# Changing a nanobody against 2-iminobutanoate/2-iminopropanoate deaminase

Target, 2-iminobutanoate/2-iminopropanoate deaminase: MASVVRKIISTAKAPAPLGAYSQAVLVDRTMYIAGQIGIEPSSGQLVSGGVKEEAKQAFKNLGEILKAAGCDFSNVVKTTVLMADMKDFSDMNDIYGQFFKSNCPARVSFQVAALPKGARIEIEAIAIQGPIQNVPASL

Starting nanobody, numbered sequentially rather than by an antibody scheme: DVQLVESGGGVVQPGGSLRLSCVASGYTDGLAVTGWYRQAPGKEREKVAHILFDGDTDYADSAKGRFTISRDESKNTVYLQMNSLRPEDTAAYYCRADLFRSPPSYWGQGTLVTVSS

The predicted pose of the binder on its target:
């Protein structure tokens, strides 16, 4: 039985892990990306300005991790959006829709008791490395 | 796709009241948030009020104490009761819906509210 290749994905342009985890793990073509919150990588601090500014930064961090694996947002097939308060949903969705416009990932979103550093949003993603052929849903 | 149809706009005098309605249809994923935005000529669209799936509500500061959002689940309808209307409330009012699992937000065509003496 041939072994499966596991590759640790890392970039200095996204927040460094603060524990026993990786920014992302690539297994064959499937990339599992650690949850991203609105931490500015160089300062290590949560950005101010509420859920919209945090979402922008979280997506920027996600984008840098994707780029480190030769991917972009079109490679994302699944997202999990963790919310501190569902009253922020529409504001979150405004920002989310700037990054996912067509052939959108499968998504789940829900409220949690708390997020790291008191964040308003955390975004976890699964991406597929390499070219993706999008086929019509009706076939 | 989600269809949103607003009604209830019109012309009223300052201090008057209007009730806006938004009927939602065409969704299979649950609505996470339904609400009202408005846009006055030359201004950016702004949130007025929204109601979450669990009935929790949230209001812009300009709407607090004067506007009430409510929902009738049996009619798939969200209402905005607008009391003590002022000339600065004059705007096109848009219904918005966000689904739990689908990222596009959906908008109605809008209903005009004019508050003038």
């Amino acid at each position: 039985m041939a072994s499966v290749v596991r590759k640790i994905i890392s970039t200095a342009k996204a927040p460094a892990p603060l524990g026993a985890y990786s920014q992302a793990v690539l297994v064959d073509r499937t990339m599992y990306i650690a949850g991203q919150i609105g931490i500015e990588p160089s300062s290590g601090q949560l950005v101010s300005g509420g859920v919209k500014e945090e979402a922008k930064q979280a997506f920027k961090n996600l984008g840098e991790i994707l780029k480190a694996a030769g991917c972009d947002f079109s490679n994302v097939v699944k997202t999990t959006v963790l919310m501190a308060d569902m009253k922020d949903f529409s504001d979150m969705n405004d920002i989310y829709g700037q990054f996912f416009k067509s052939n959108c990932p499968a998504r789940v979103s829900f409220q949690v008791a708390a997020l790291p550093k008191g964040a308003r949003i955390e975004i976890e993603a699964i991406a597929i490395q390499g070219p993706i052929q999008n086929v019509p849903a009706s076939l | 796709d989600v269809q949103l149809v607003e009604s209830g706009g019109g012309v009223v005098q300052p201090g008057g009241s209007l009730r806006l309605s938004c009927v939602a249809s065409g969704y299979t994923d649950g609505l996470a948030v339904t609400g009202w935005y408005r846009q006055a000529p030359g201004k950016e669209r702004e949130k007025v009020a929204h109601i979450l799936f669990d009935g929790d509500t949230d209001y812009a500061d300009s709407a607090k104490g004067r506007f009430t959002i409510s929902r009738d689940e049996s009619k798939n309808t969200v209402y905005l009761q607008m009391n003590s209307l002022r000339p600065e409330d004059t705007a096109a009012y848009y219904c918005r819906a966000d689904l739990f699992r689908s990222p596009p937000s959906y908008w109605g065509q809008g209903t005009l509210v004019t508050v003038s003496s």

All structures and binding effects described here came from computation, not experiment.

## 1. L52Y and S105D

The mutant carrying L52Y and S105D scored far below the starting design, which remained the working design. L52, in CDR2, had rested against the target's M86 and K87, while S105, in CDR3, had only grazed target N93. The mutant could not be placed reliably on the target. A tyrosine may have been too bulky at 52, but the new charge at 105 could also have mattered.

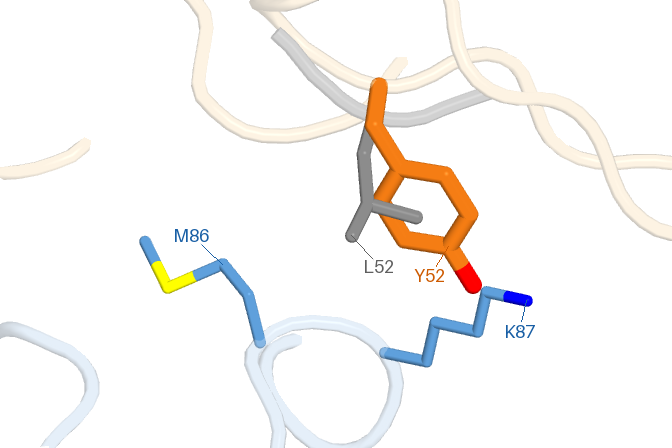
L52Y beside target M86 and K87, with the old side chain gray, the new one orange and target residues blue. Here and below, any dashes link polar atoms that lie close in one sampled model; the text counts only contacts that most of the models share.

## 2. H50E

H50E came out ahead in the prediction and entered the working design. The CDR2 histidine had hardly reached the target's K87 and S90, whereas glutamate hydrogen-bonded to S90, as did the binder's framework K47. A carboxylate is a good acceptor for a serine hydroxyl. These bonds apparently outweighed the contacts lost between binder V33 and target F89, and between binder D98 and target S90.

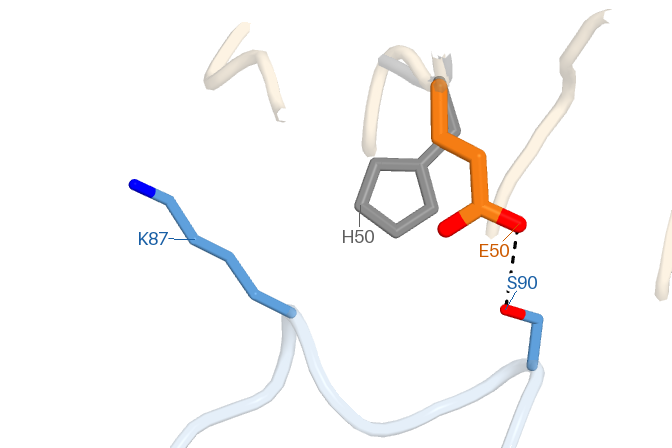
H50E with the target's K87 and S90.

## 3. T57R and D98L

Together, T57R and D98L were predicted to be very harmful and were discarded. In CDR3, D98 had lain against target F89 and hydrogen-bonded to target N93. Leucine touched N93 and S90 but could not make that bond. Position 57, in CDR2, stayed marginal to target K87, yet the neighboring binder D56 lost its salt bridge to that lysine, and binder R96 lost hold of target S90. Both changes made the binder more positive, which may have suited the area around K87 poorly.

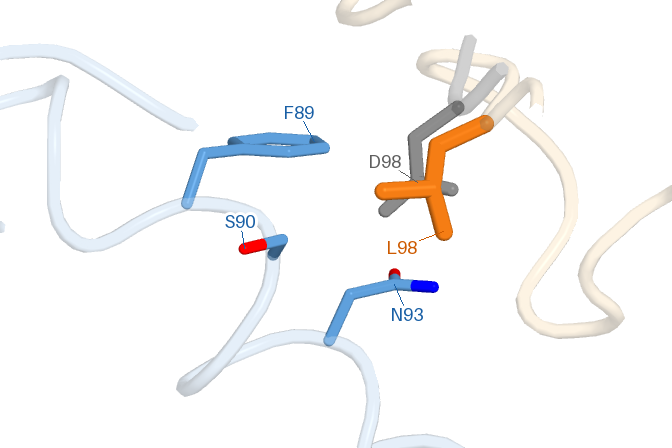
D98L among target F89, S90 and N93.

## 4. T57I and D98E

Pairing T57I with D98E gave a mutant far inferior by the score, so the working design stood. No dependable pose emerged. Glutamate kept the charge of D98 but added a carbon, perhaps overshooting target N93. Isoleucine's part, at a position that had only brushed target K87, could not be separated out.

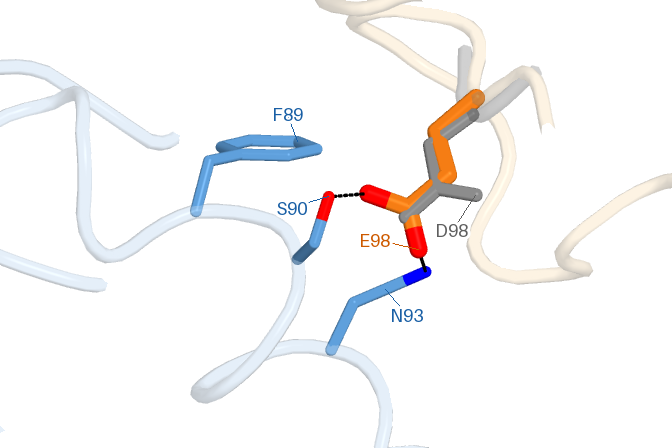
D98E near the target's F89, S90 and N93.

## 5. D58P and L99I

D58P with L99I was predicted to be harmless but no real help, and neither was kept. Proline at 58, in CDR2, leaned on target K87 as aspartate had, suggesting that this contact did not need a charge. In CDR3, L99 had skimmed target F89 and R107. Isoleucine made a backbone hydrogen bond to R107, and binder F100 settled against F89, with no net benefit.

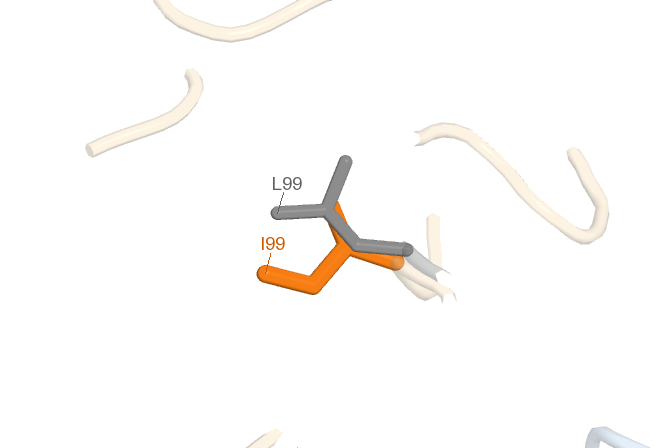
L99I, with no target residue close enough to be drawn.

## 6. D56Y and D98M

The combination of D56Y and D98M fell far behind in the prediction and was dropped. Its placement on the target was uncertain. Tyrosine could not replace the salt bridge from D56 to target K87, and methionine was a poor substitute for D98 as a hydrogen-bond partner to target N93. Either loss might explain the result.

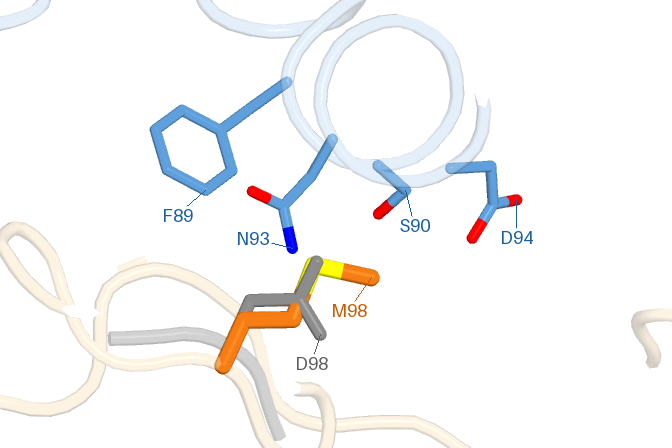
D98M alongside target F89, S90, N93 and D94.

## 7. L99P and P103G

With L99P and P103G, the mutant scored above the working design and replaced it. P99 made a backbone hydrogen bond to target R107. Glycine at 103 gave up the old proline's packing on target Y96 and C104 and its backbone bond to target N93. Meanwhile, binder R101 gained a backbone bond to R107, binder S102 nestled against it, and binder T57 gained a backbone bond to target K87. Stiffening CDR3 at one point and loosening it at another may have fitted the loop better along the strand carrying R107.

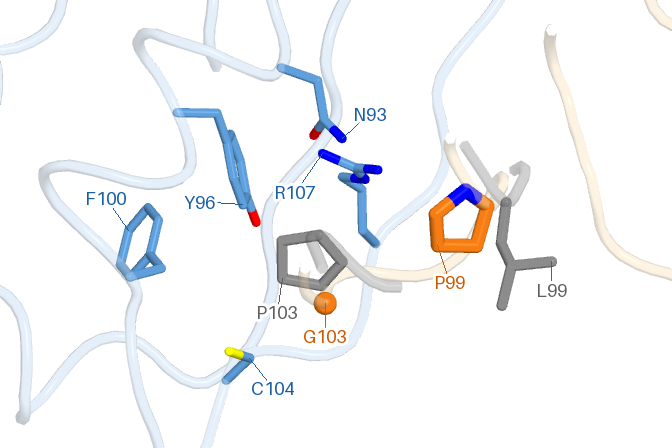
L99P and P103G with the target's N93, Y96, F100, C104 and R107.

## 8. F100W and S105P

F100W plus S105P proved superior by the score, and both were carried forward. Tryptophan kept the backbone bond that binder F100 had made to target R107 and added packing on target M86 and F89, a nonpolar patch suited to its larger ring. Position 105 still only grazed target N93, though proline may have steadied the loop. Binder G103 gained a backbone bond to N93, while T57 lost its bond to target K87. The tryptophan offered the more direct explanation, but it was not tested alone.

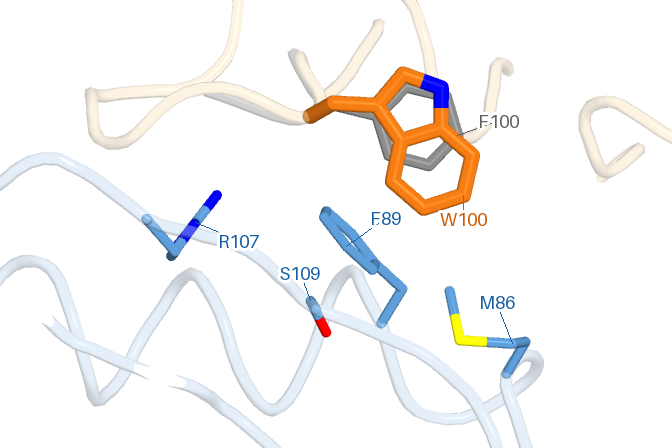
F100W beside target M86, F89, R107 and S109.

## 9. V33F and L52V

V33F and L52V left the mutant far behind in the prediction, and it was set aside. Phenylalanine at 33, in CDR1, reached target M86 as well as F89, which valine had already touched. The shorter valine at 52 lost M86 and hardly met target K87. Binder A32 also came away from F89, and binder S102 from target Y96 and R107. Moving bulk from 52 to 33 seemed to unsettle the wider fit.

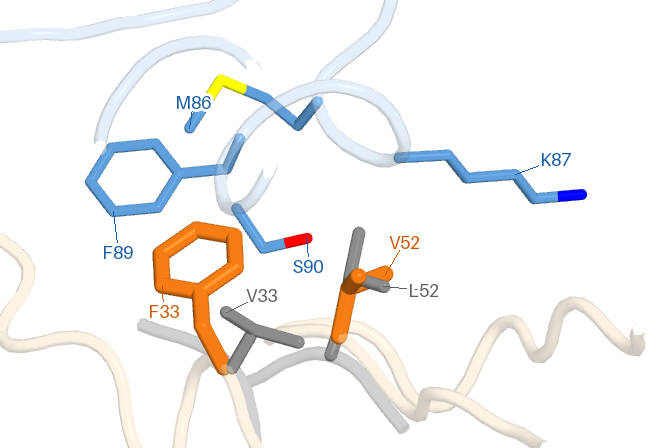
V33F and L52V around target M86, K87, F89 and S90.

## 10. L52E and W100H

The mutant with L52E and W100H scored far below the working design and went no further. E52 still touched target M86 and hydrogen-bonded to the backbone of target K87, but it put a charge against a nonpolar side chain. H100 kept the backbone bond to target R107 while losing the tryptophan's packing on M86 and F89. Both changes probably left that patch less well covered.

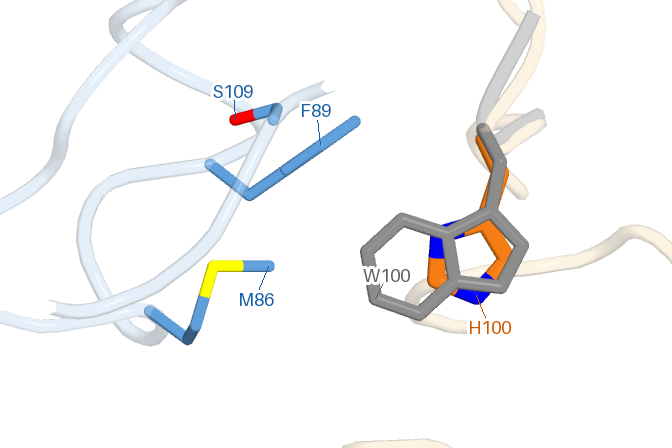
W100H near the target's M86, F89 and S109.

## 11. P104Y

P104Y was predicted to be harmful, so the proline stayed. Neither residue at this CDR3 position did more than brush target N93, but the neighbors shifted. Binder W100 left target F89, R101 lost its backbone bond to target R107, and S102 traded its bond to target Y96 for backbone bonds to N93 and R107. The proline therefore seemed to serve by shaping the loop.

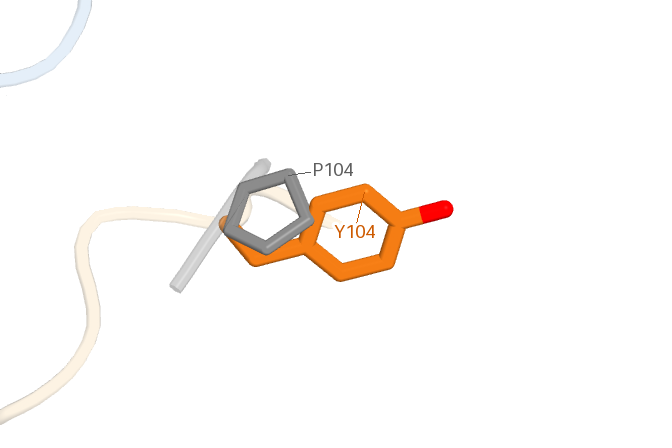
P104Y, with no target residue near enough to appear.

## 12. R96Y and P99H

Combining R96Y with P99H was far inferior by the score, and both were rejected. Binder R96, in CDR3, had formed a salt bridge with target D94 and a hydrogen bond to the backbone of target S90. Tyrosine removed the charge, while histidine removed proline's restraint at the backbone contact with target R107. With no trustworthy pose for the mutant, these remained only plausible causes.

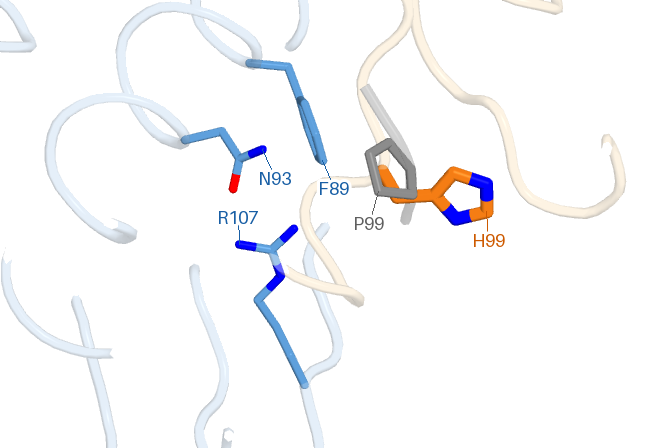
P99H laid onto the working design's pose, with target F89, N93 and R107.

## 13. R96K and S102G

R96K with S102G came out far behind in the prediction and was not adopted. Lysine kept the salt bridge to target D94 and a hydrogen bond to target S90, but binder D98 now sat near D94, bringing two negative charges together. Glycine lost the serine's hydrogen bond and packing with target Y96 and scarcely touched target R107. The bonds from binder K47 to S90 and binder R101 to R107 also disappeared. Conserving the charge at 96 was not enough in this pairing.

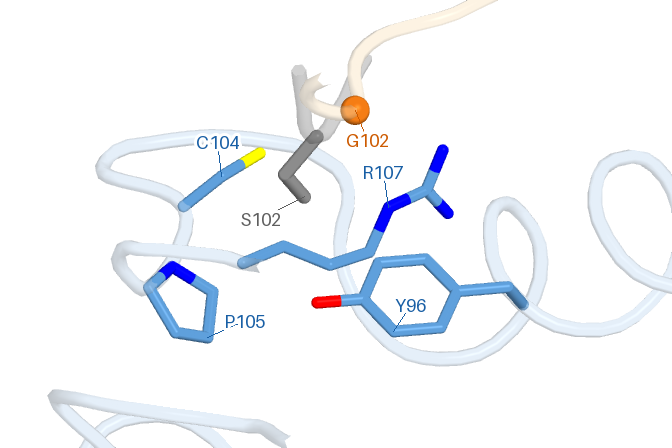
S102G with the target's Y96, C104, P105 and R107.

## 14. S102N

On its own, S102N scored below the working design, which kept its serine. Asparagine still hydrogen-bonded to target Y96, and it reached the target's C104 and the backbone of its P105. However, it no longer packed against Y96 or R107. Serine's snug fit there was apparently worth more than the new contacts.

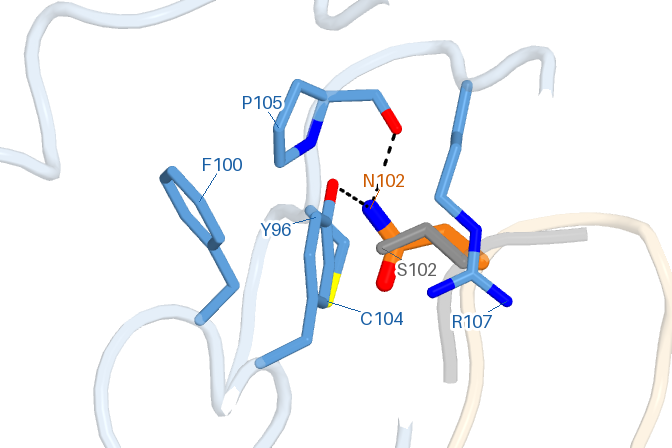
S102N among target Y96, F100, C104, P105 and R107.

## 15. D56E and D98S

D56E and D98S were jointly predicted to be very harmful, leaving the working design unchanged. The mutant had no well-defined position on the target. Glutamate preserved the charge that had paired D56 with target K87 but altered its reach. Serine was shorter than D98 and uncharged, so it may have missed target F89, S90 and N93.

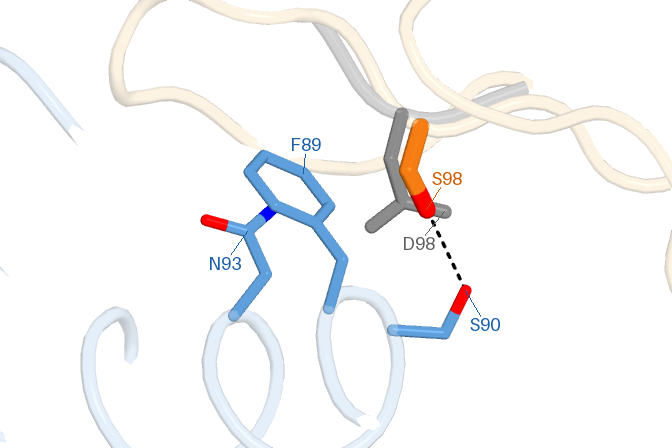
D98S next to target F89, S90 and N93.

## 16. P99G and G103A

The mutant bearing P99G and G103A was inferior by the score and was passed over. G99 retained the backbone bond to target R107, while A103 touched target Y96 but lost the backbone bond to target N93. Binder S102 left Y96 for backbone bonds to N93 and R107, and binder R101 lost its own bond to R107. This resembled the rearrangement with P104Y, again pointing to loop shape.

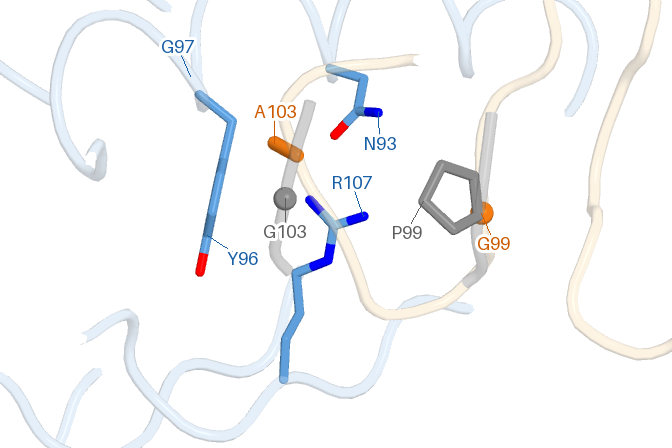
P99G and G103A with the target's N93, Y96, G97 and R107.

## 17. E50H and W100F

E50H and W100F, which restored two starting residues, came out behind in the prediction and were not kept. Histidine rested on target K87, but the hydrogen bonds from binder positions 37, 47 and 50 to target S90 were gone, although binder D98 gained one. Phenylalanine kept the backbone bond to target R107 without covering target M86 and F89. The result fitted the earlier gains, without showing how much each reversal cost.

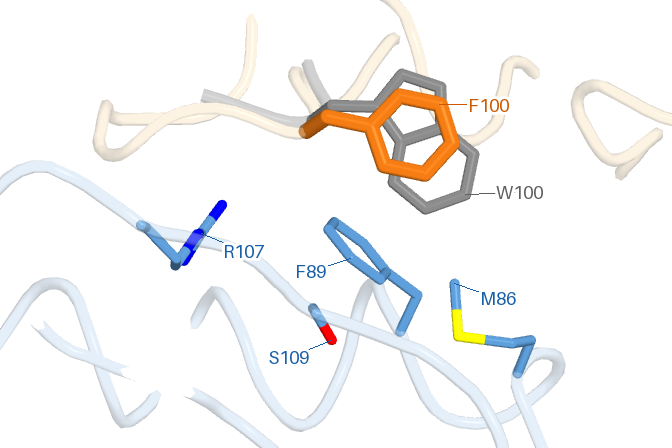
W100F beside target M86, F89, R107 and S109.

## 18. G30L

G30L scored below the working design, and the glycine was retained. Neither residue at this CDR1 position made a lasting contact with the target. Binder W100 lost its packing on target F89, while binder S102 gained a bond to the backbone of target P105. An indirect effect on loop shape was possible, but the contacts gave no clear explanation.

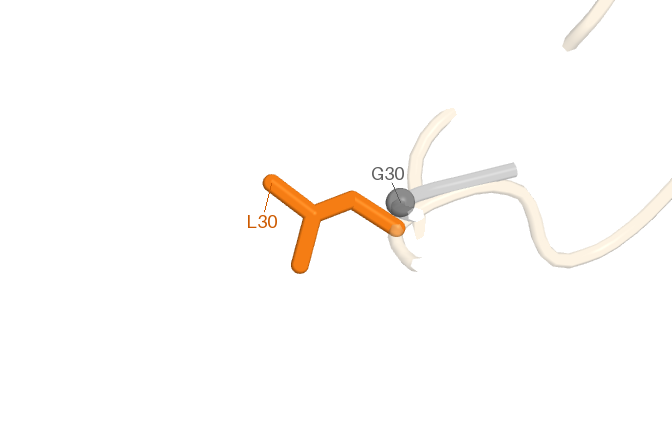
G30L, with no target residue within drawing range.

## The final design and what the target wants

The best design was mutant 8, carrying H50E, L99P, F100W, P103G and S105P. It was far superior to the start by the score, and its interface was predicted with confidence.

Final nanobody: DVQLVESGGGVVQPGGSLRLSCVASGYTDGLAVTGWYRQAPGKEREKVAEILFDGDTDYADSAKGRFTISRDESKNTVYLQMNSLRPEDTAAYYCRADPWRSGPPYWGQGTLVTVSS

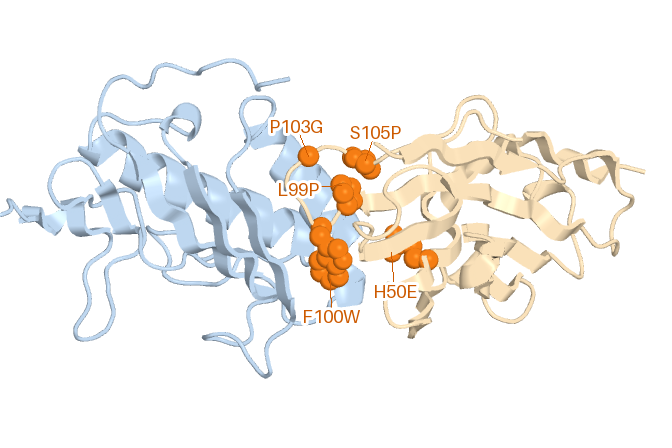
The whole final complex, with the target pale blue, the binder pale orange and the side chains that differ from the start as orange spheres.

The predictions favored nonpolar cover for the target's M86 and F89, supplied by small A32 and V33, leucine at 52 and a large aromatic ring at 100. Around this patch they favored matched polar partners. Binder Y37, K47 and E50 hydrogen-bonded to target S90, with the glutamate the only change shown to help by itself. Binder D56, K47 and R96 formed salt bridges with target K87, D91 and D94, respectively, and binder D98 bonded to target N93.

In CDR3, the predictions favored a shape that let P99, W100 and R101 make backbone bonds to target R107, and G103 to target N93, with a small serine at 102 against target Y96. Binder P104 and G30 were worth keeping despite having little or no direct contact.

The clearest things to avoid were bulky replacements at 30 and 104 and asparagine at 102, each predicted to be harmful alone. Every mutant that altered binder L52, D56, R96 or D98 scored far lower, even with charge conserved, though each carried a second change that may have shared the blame.